Engineer: This site asks a binder to cover a broad hydrophobic surface, pair with an exposed strand edge and accommodate a row of basic side chains. The target is a GNAT family acetyltransferase from Lactobacillaceae, and the design is a 66-residue minibinder.

Target sequence: MNRWKAYRKKFKRHNNAFFFIIVKDKHIGLIRVVTDRKNSAVRISPFLILPSYQGKGYAQLGLQLIEEQFPLIQTWYVDTIAEEPKLVHLYRKVGFQQLPDRETTINEHMHIIYFVKVRS

Starting binder: MSLLEKFLKENGSIEADFDGKTIIYKKVKFADDDDDELNEDEKIFLEFAKVLFDQYGEIGKFLLDK

Predicted structure:
């Protein structure tokens, strides 16, 4: 419980929000939105759709809907595991470009890669 | 207060029609910091956290911690 209370405090900061993705009363996914202190950019991480609901356009729709709620935000960041191709392909498809000099190594076989999209 | 701060503070949901279905993006509500019990949203959130940990192991923890 004490560790959960620390997470709860972090997740309730005004610059952080999680959303459930719900279809026909079923929770099928989770998306986190984080802003910087100046509210000039948004980071989306993590972004999860349950496997049986993947490949149906829900993640792409979720990105579109979230971006529409923040029309003054021009710079968007996402990150994902390099070894998880569905999100990598999605982010490239919707206009994110990989930051080639930024990577977090978790272990020899798992890396987090980072992407940016600048809208106008 | 910016539009971003206002949206993040309000209990917002986004509805869309997609493939003949209504899809809801509902903000997760976290209970008061000192509450010893989990609310209903927190119980569901933890089920997703378990999926992250099961699928990604230590990376799942990193994604929630950062």

Analyst: All structures and binding effects here are computed, not measured. In the starting model, the binder's second strand pairs with the target's strand at Phe20 and Ile22. An acidic binder loop follows the target's basic helix, and two binder helices cover more of the hydrophobic surface. Each mutant is compared with the baseline, the best design so far.

Engineer: What happens with K26A, F30L and E37D in the binder?

Analyst: Computed binding hardly moves. Ala26 keeps its backbone hydrogen bond to target Phe20 but loses contact with Ile22. Leu30 gives up target Phe18 while retaining Trp4, Phe11 and Lys12, and Asp37 preserves the backbone bond to target Arg8. The starting design remains the baseline.

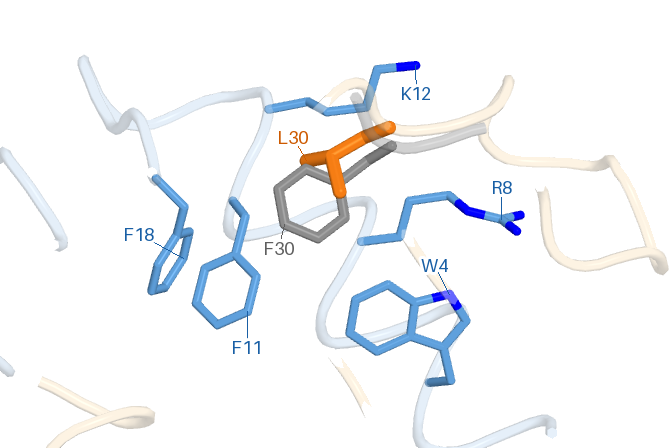
F30L beside target Trp4, Phe11, Lys12 and Phe18, with the old side chain gray, the new one orange and target residues blue. The close-ups each come from a single predicted structure, whose polar contacts are dashed; a bond that most other predictions lack is treated as absent in the text.

Engineer: And S2P, I24T and A31G?

Analyst: The predicted effect is neutral, so none is kept. Thr24 pairs with target Ile22 through the backbone, as isoleucine does, which suggests its side chain matters little. Gly31 adds a backbone bond to target Arg8, and Pro2 loses a marginal contact with target Asn39.

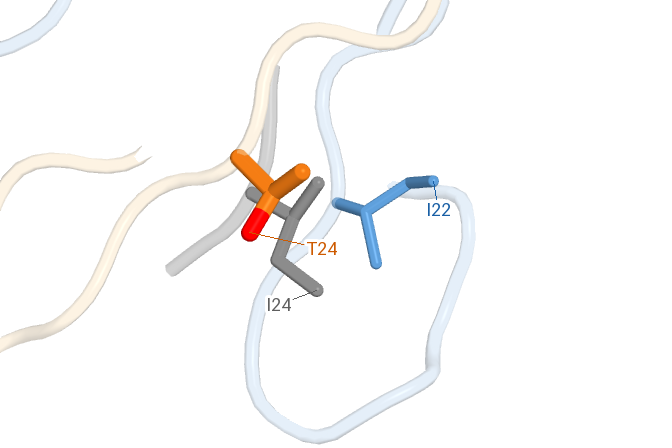
I24T next to target Ile22.

Engineer: How about A31V, E42D and K66R?

Analyst: This mutant scores level with the baseline and is dropped. Val31 gains side-chain contact with target Arg8, while the shorter Asp42 loses its salt bridge to that residue. Arg66 reproduces lysine's situation, bridging to target Asp79 but sitting near the like charge of Arg43.

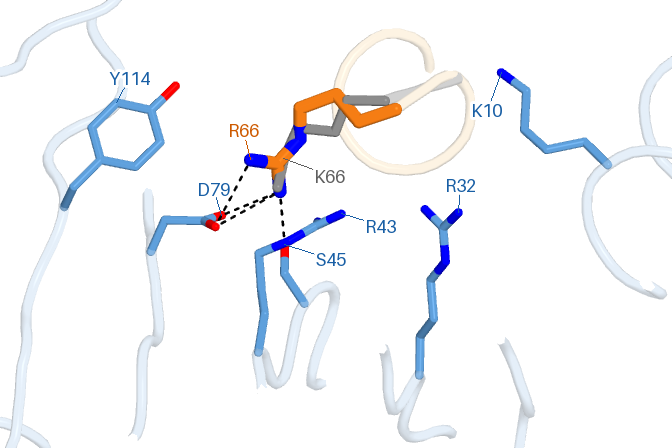
K66R among target Arg32, Arg43, Ser45 and Asp79.

Engineer: What do V28F, L38I and D65W do?

Analyst: They are predicted to diminish binding and are discarded. Phe28, just past the binder's paired strand, trades target Phe19 for Trp4. Ile38 still touches target Trp4, and Trp65 lies against target Tyr7 without aspartate's hydrogen bond to it. Either bulky ring could fit poorly, but their effects cannot be separated.

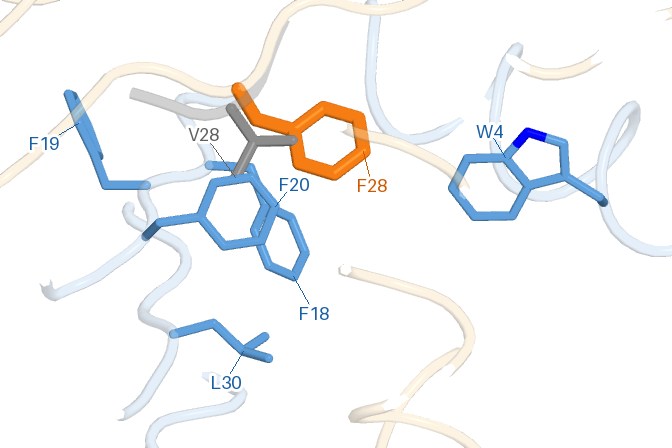
V28F with target Trp4, Phe18, Phe19 and Phe20.

Engineer: What about Y25L, I59A and D65F?

Analyst: Computed binding goes up, and this becomes the baseline. On the paired strand, Leu25 gives up tyrosine's hydrogen bond to target Gly62 but adds Phe19 and Ile66 to its contacts with Ile21 and Leu65. Ala59 still reaches target Ile81, Ile106 and Met110. Phe65, in the second helix, loses the hydrogen bond to target Tyr7 but nestles against both Tyr7 and Phe11. Better nonpolar coverage plausibly explains the gain, though no single substitution can claim it.

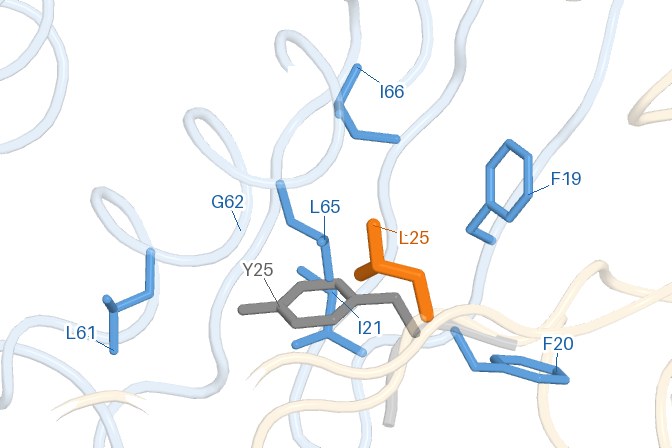
Y25L among target Phe19, Ile21, Gly62, Leu65 and Ile66.

Engineer: On that baseline, what follows from F45V, Q55G and L64V?

Analyst: The mutant underperforms in silico and is rejected. Phe45, in the binder's first helix, spans target Trp4, Phe11, Phe18, Phe20 and Leu30, whereas valine misses Phe11 and Phe18. Val64 also leaves target Phe18, moving to Pro46, and Gly55 sheds only faint contacts. The aromatic patch is probably left underfilled, and glycine may loosen the helix.

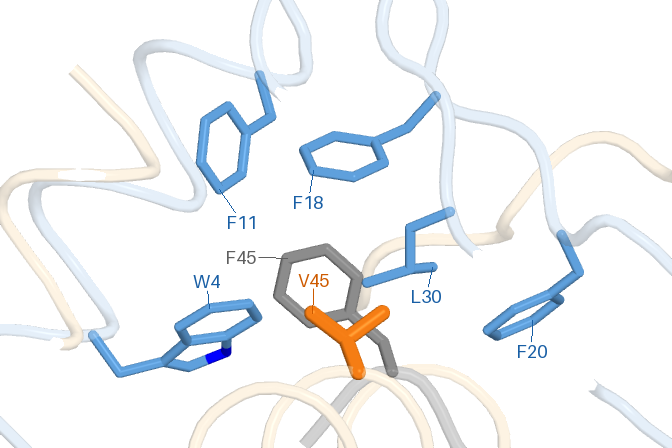
F45V facing target Trp4, Phe11, Phe18, Phe20 and Leu30.

Engineer: How do E5M, I24E and K27E fare?

Analyst: Predicted binding holds steady, as does the baseline. Met5 finds target Ala17. Glu24 keeps the backbone pairing with target Ile22 and adds side-chain contact, while Glu27 rests on target Phe19 as lysine does. These strand positions appear to tolerate a change of charge.

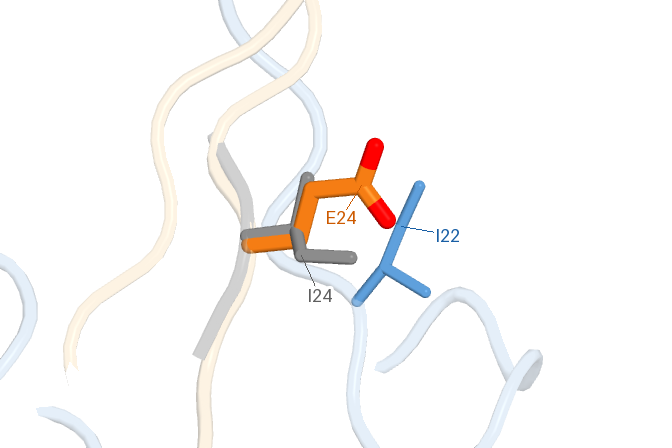
I24E alongside target Ile22.

Engineer: And L8N, K26F and D34Y?

Analyst: They make no appreciable difference in silico and are set aside. Asn8 replaces glancing contacts with hydrogen bonds to the backbone of target His14 and Asn16. Phe26 adds side-chain contact with target Phe20, while Tyr34 loses the backbone bond to target Lys5. Gains and losses may cancel, or each may be small.

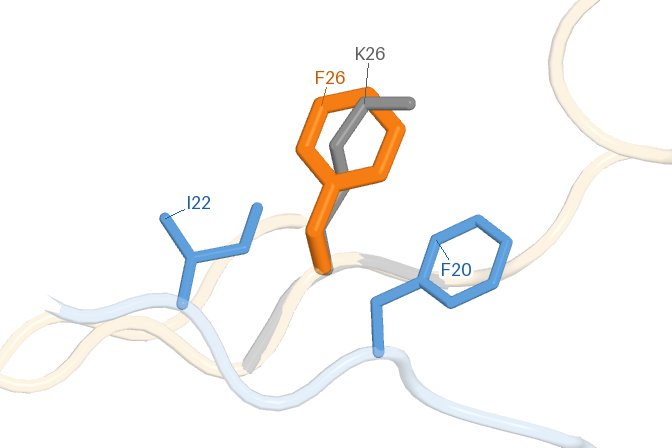
K26F beside target Phe20 and Ile22.

Engineer: What comes of A16S, F48W and F65N?

Analyst: The predicted effect is negative, so the baseline stands. Ser16 puts a hydroxyl against target Leu65. Trp48, in the first helix, loses target His27 while keeping phenylalanine's other partners, including Phe20, Leu30 and Leu48. Asn65 stays by target Tyr7 but loses Phe11. Polar groups on nonpolar surfaces could be the cost, as could the larger indole.

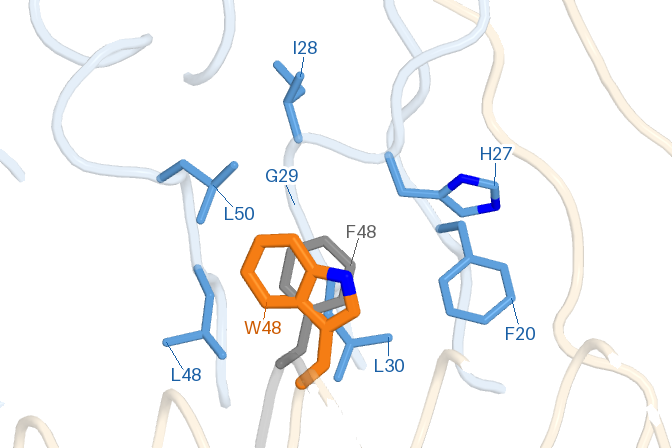
F48W with target Phe20, His27, Leu30, Leu48 and Leu50.

Engineer: What about I23V, K26E and D32E?

Analyst: In silico they tie with the baseline, which stays. Val23 retains target Leu61 and Leu65 and adds Tyr58. Glu26 keeps lysine's contacts with target Phe20 and Ile22, and Glu32 keeps the backbone bond to target Arg8. Main-chain bonds can survive such swaps because they use no side-chain atoms.

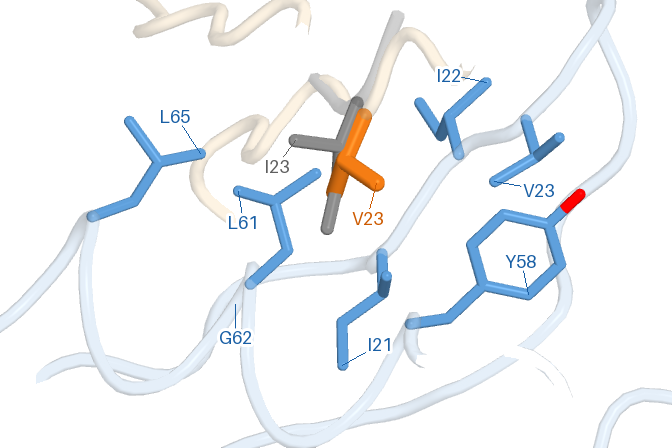
I23V near target Tyr58, Leu61 and Leu65.

Engineer: Suppose F30V, F45V and K66D come together?

Analyst: Computed binding goes down, and they are not retained. Val30 and Val45 both lose target Trp4 and Phe18, despite picking up Arg8 and Tyr7 respectively. Asp66 forms a salt bridge with target Arg32 but abandons Ser45 and Asp79. Both mutants containing F45V decline, which points toward a need for the ring without proving it.

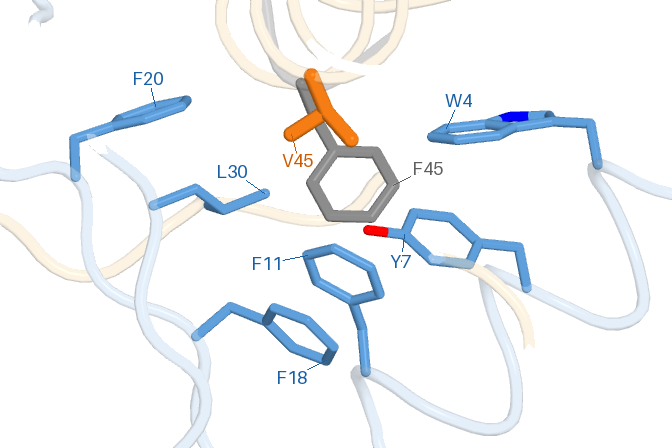
F45V amid target Trp4, Tyr7, Phe11, Phe18 and Phe20.

Engineer: How about F18I, D35W and L38M?

Analyst: The prediction is essentially unchanged, and so is the baseline. Ile18, on the binder's first strand, keeps target Leu61 and loses Gln64. Trp35 preserves the backbone bond to target Arg8, so the acid there seems dispensable. Met38 takes over leucine's contact with target Trp4.

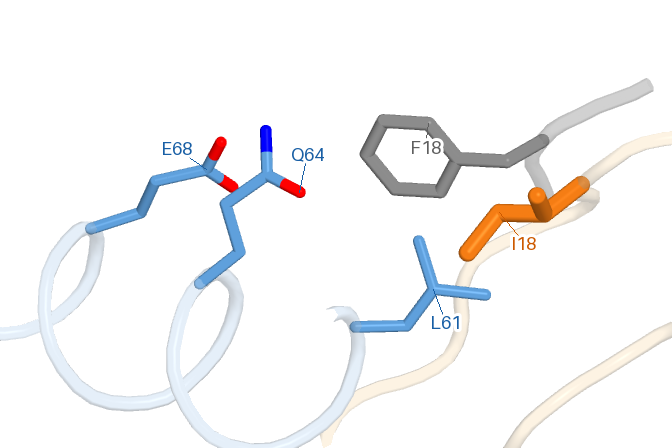
F18I near target Leu61 and Gln64.

Engineer: And S2A, L3T and K26Y?

Analyst: This mutant scores on a par with the baseline and is not adopted. Ala2 has no lasting partner, and Thr3 loses target Pro71, only grazing Gln69. Tyr26 maintains strand pairing and adds side-chain contact with target Phe20. Like phenylalanine at this position, it brings extra contact without an evident predicted benefit.

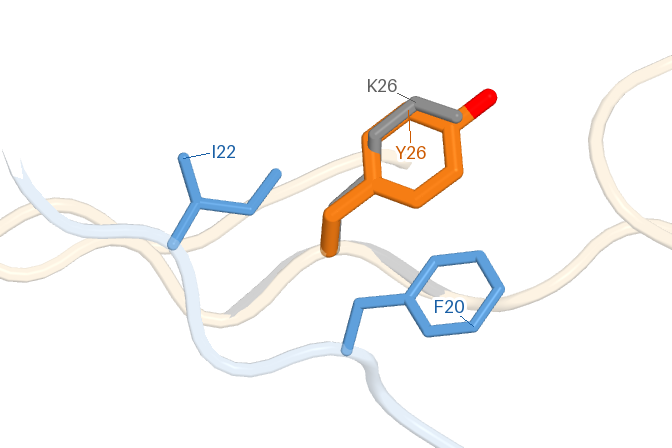
K26Y against target Phe20 and Ile22.

Engineer: What do E58L, A59I and F62V do in the second helix?

Analyst: They are predicted to diminish binding, so they are dropped. Phe62 covers target Thr104, Ile106 and Ile112, while valine makes no stable contact. Ile59 misses target Ile81, and Leu58 loses a slight brush with Ile106. Losing the ring is the likeliest cause, although reverting position 59 may contribute.

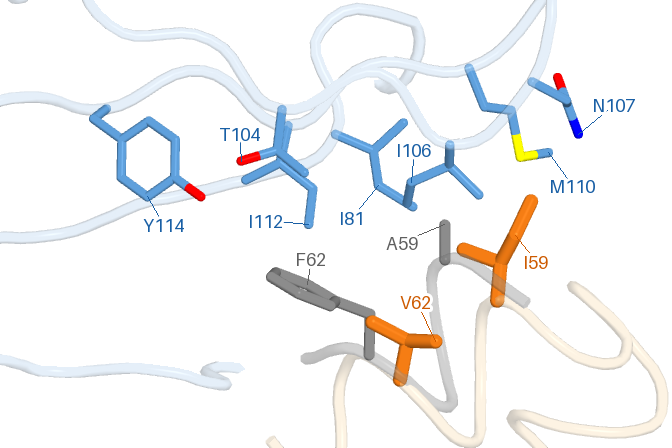
A59I and F62V opposite target Ile81, Thr104, Ile106, Met110 and Ile112.

Engineer: What happens with F7L, I23V and L38P?

Analyst: Computed binding stays about where it is, leaving the baseline in place. Leu7 still meets target Phe19, and Pro38 still meets target Trp4. Val23 this time exchanges target Leu65 for Val23 and Tyr58, keeping Leu61. Smaller nonpolar residues seem adequate at these positions.

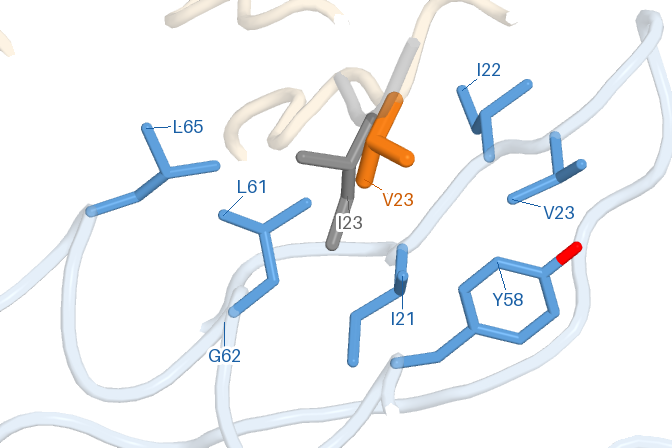
I23V with target Val23, Tyr58, Leu61 and Leu65.

Engineer: What about E5N, I23L and D35E?

Analyst: Their predicted effect is negligible, and none carries forward. Leu23 leaves target Leu65 for Ile21, Val23 and Tyr58, keeping Leu61, so this patch appears to accept several aliphatic shapes. Asn5 loses a tenuous contact with target Asn39, and Glu35 retains the backbone bond to target Arg8.

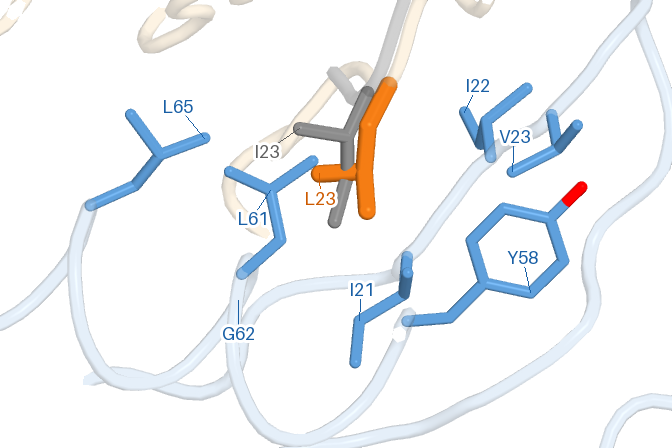
I23L among target Ile21, Val23, Tyr58, Leu61 and Leu65.

Engineer: How do L8I, E15L and V28G fare?

Analyst: The mutant scores below the baseline in silico and is discarded. Gly28 keeps its backbone bond to target Phe18 but loses valine's side-chain contacts with Phe18, Phe19 and Phe20. Positions 8 and 15 have little or no target contact before or after. An empty space and a more flexible backbone at position 28 are plausible causes.

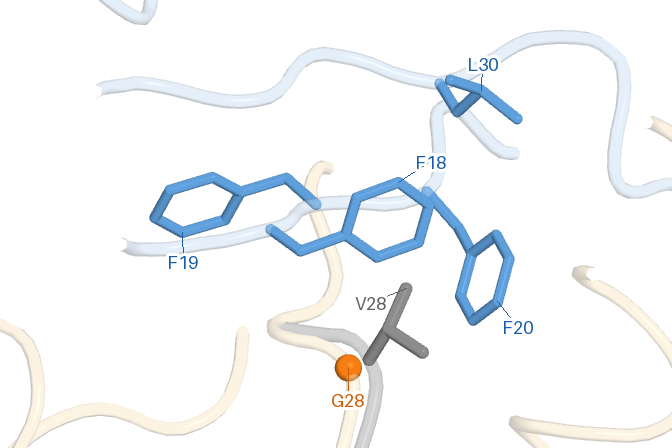
V28G beside target Phe18, Phe19 and Phe20.

Engineer: And F18I, V28W and D32N?

Analyst: Here computed binding goes down, so the baseline holds. Ile18 again loses target Gln64, and Asn32 keeps the backbone bond to target Arg8. Trp28 retains valine's partners and adds a hydrogen bond to the backbone of target Phe18. However, binder Phe45 loses target Phe20, and binder Leu64 loses target Phe18. Since F18I also occurs in a neutral mutant, I suspect the indole crowds its neighbours.

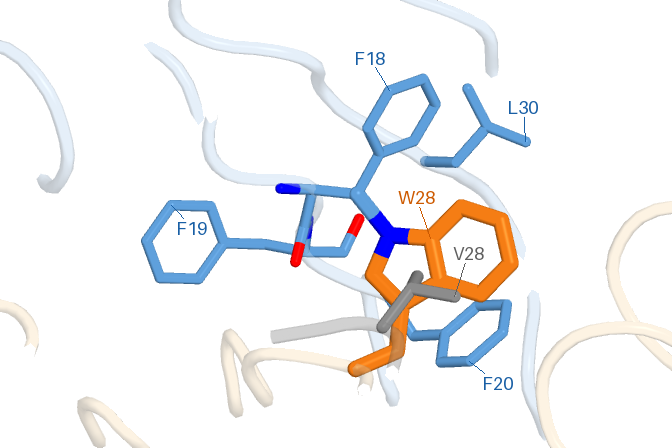
V28W against target Phe18, Phe19 and Phe20.

Engineer: What comes of L8N, K21Y and K66Q?

Analyst: This mutant outperforms the baseline in silico and replaces it. Asn8 has no persistent target contact here. Tyr21 trades lysine's contacts with target Lys56 and Leu61 for a place against Lys24 and Tyr58. Gln66 turns the salt bridge with target Asp79 into a hydrogen bond, keeps Ser45 and Lys10, and adds a backbone bond to Arg32. It also removes the positive charge near target Arg43. A neutral amide may suit these mixed charges, but the credit belongs to the set.

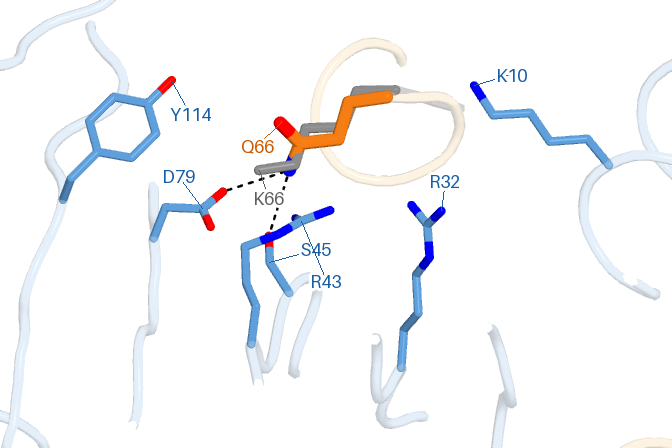
K66Q among target Lys10, Arg32, Arg43, Ser45 and Asp79.

Engineer: Which design is best overall?

Analyst: That one, carrying L8N, K21Y, Y25L, I59A, D65F and K66Q. It scores far above the start in silico, with a confidently predicted interface.

Final binder: MSLLEKFNKENGSIEADFDGYTIILKKVKFADDDDDELNEDEKIFLEFAKVLFDQYGEAGKFLLFQ

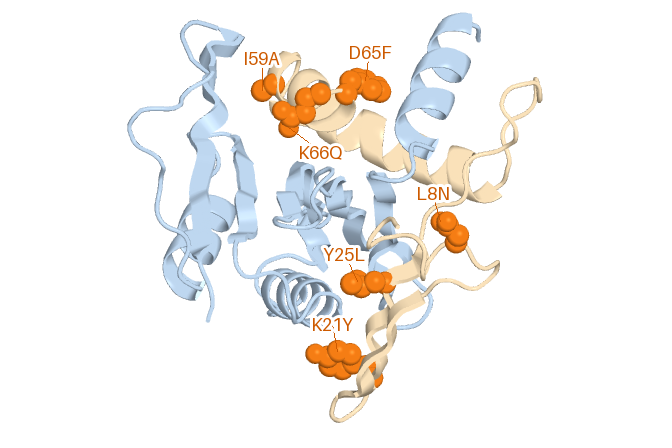
The final complex, with the target pale blue, the binder pale orange and side chains that differ from the start as orange spheres.

Engineer: So what does this target want from a binder?

Analyst: The predictions favor backbone pairing through binder positions 24, 26 and 28, surrounded by well-fitted nonpolar side chains, though substitutions come in sets and individual roles are inferred. Valine appears to suit position 28, against target Phe18, Phe19 and Phe20, since mutants with glycine or large aromatics there all decline. Phenylalanine is favored at 45 in the target's aromatic patch, at 48 over Leu30 and Leu48, at 62 over Ile106 and Ile112, and at 65 against Tyr7 and Phe11.

The improved designs also place leucine at 25 by target Ile21 and Leu65, alanine at 59 by Ile81, tyrosine at 21 by Tyr58, and a neutral hydrogen-bonding side chain at 66 between Arg43 and Asp79. Position 23 accepts various aliphatic residues, while 24, 26 and much of the acidic loop tolerate varied side chains. The models argue against shrinking the rings at 45 and 62, resizing 28, or adding bulk to the interface merely to gain contacts.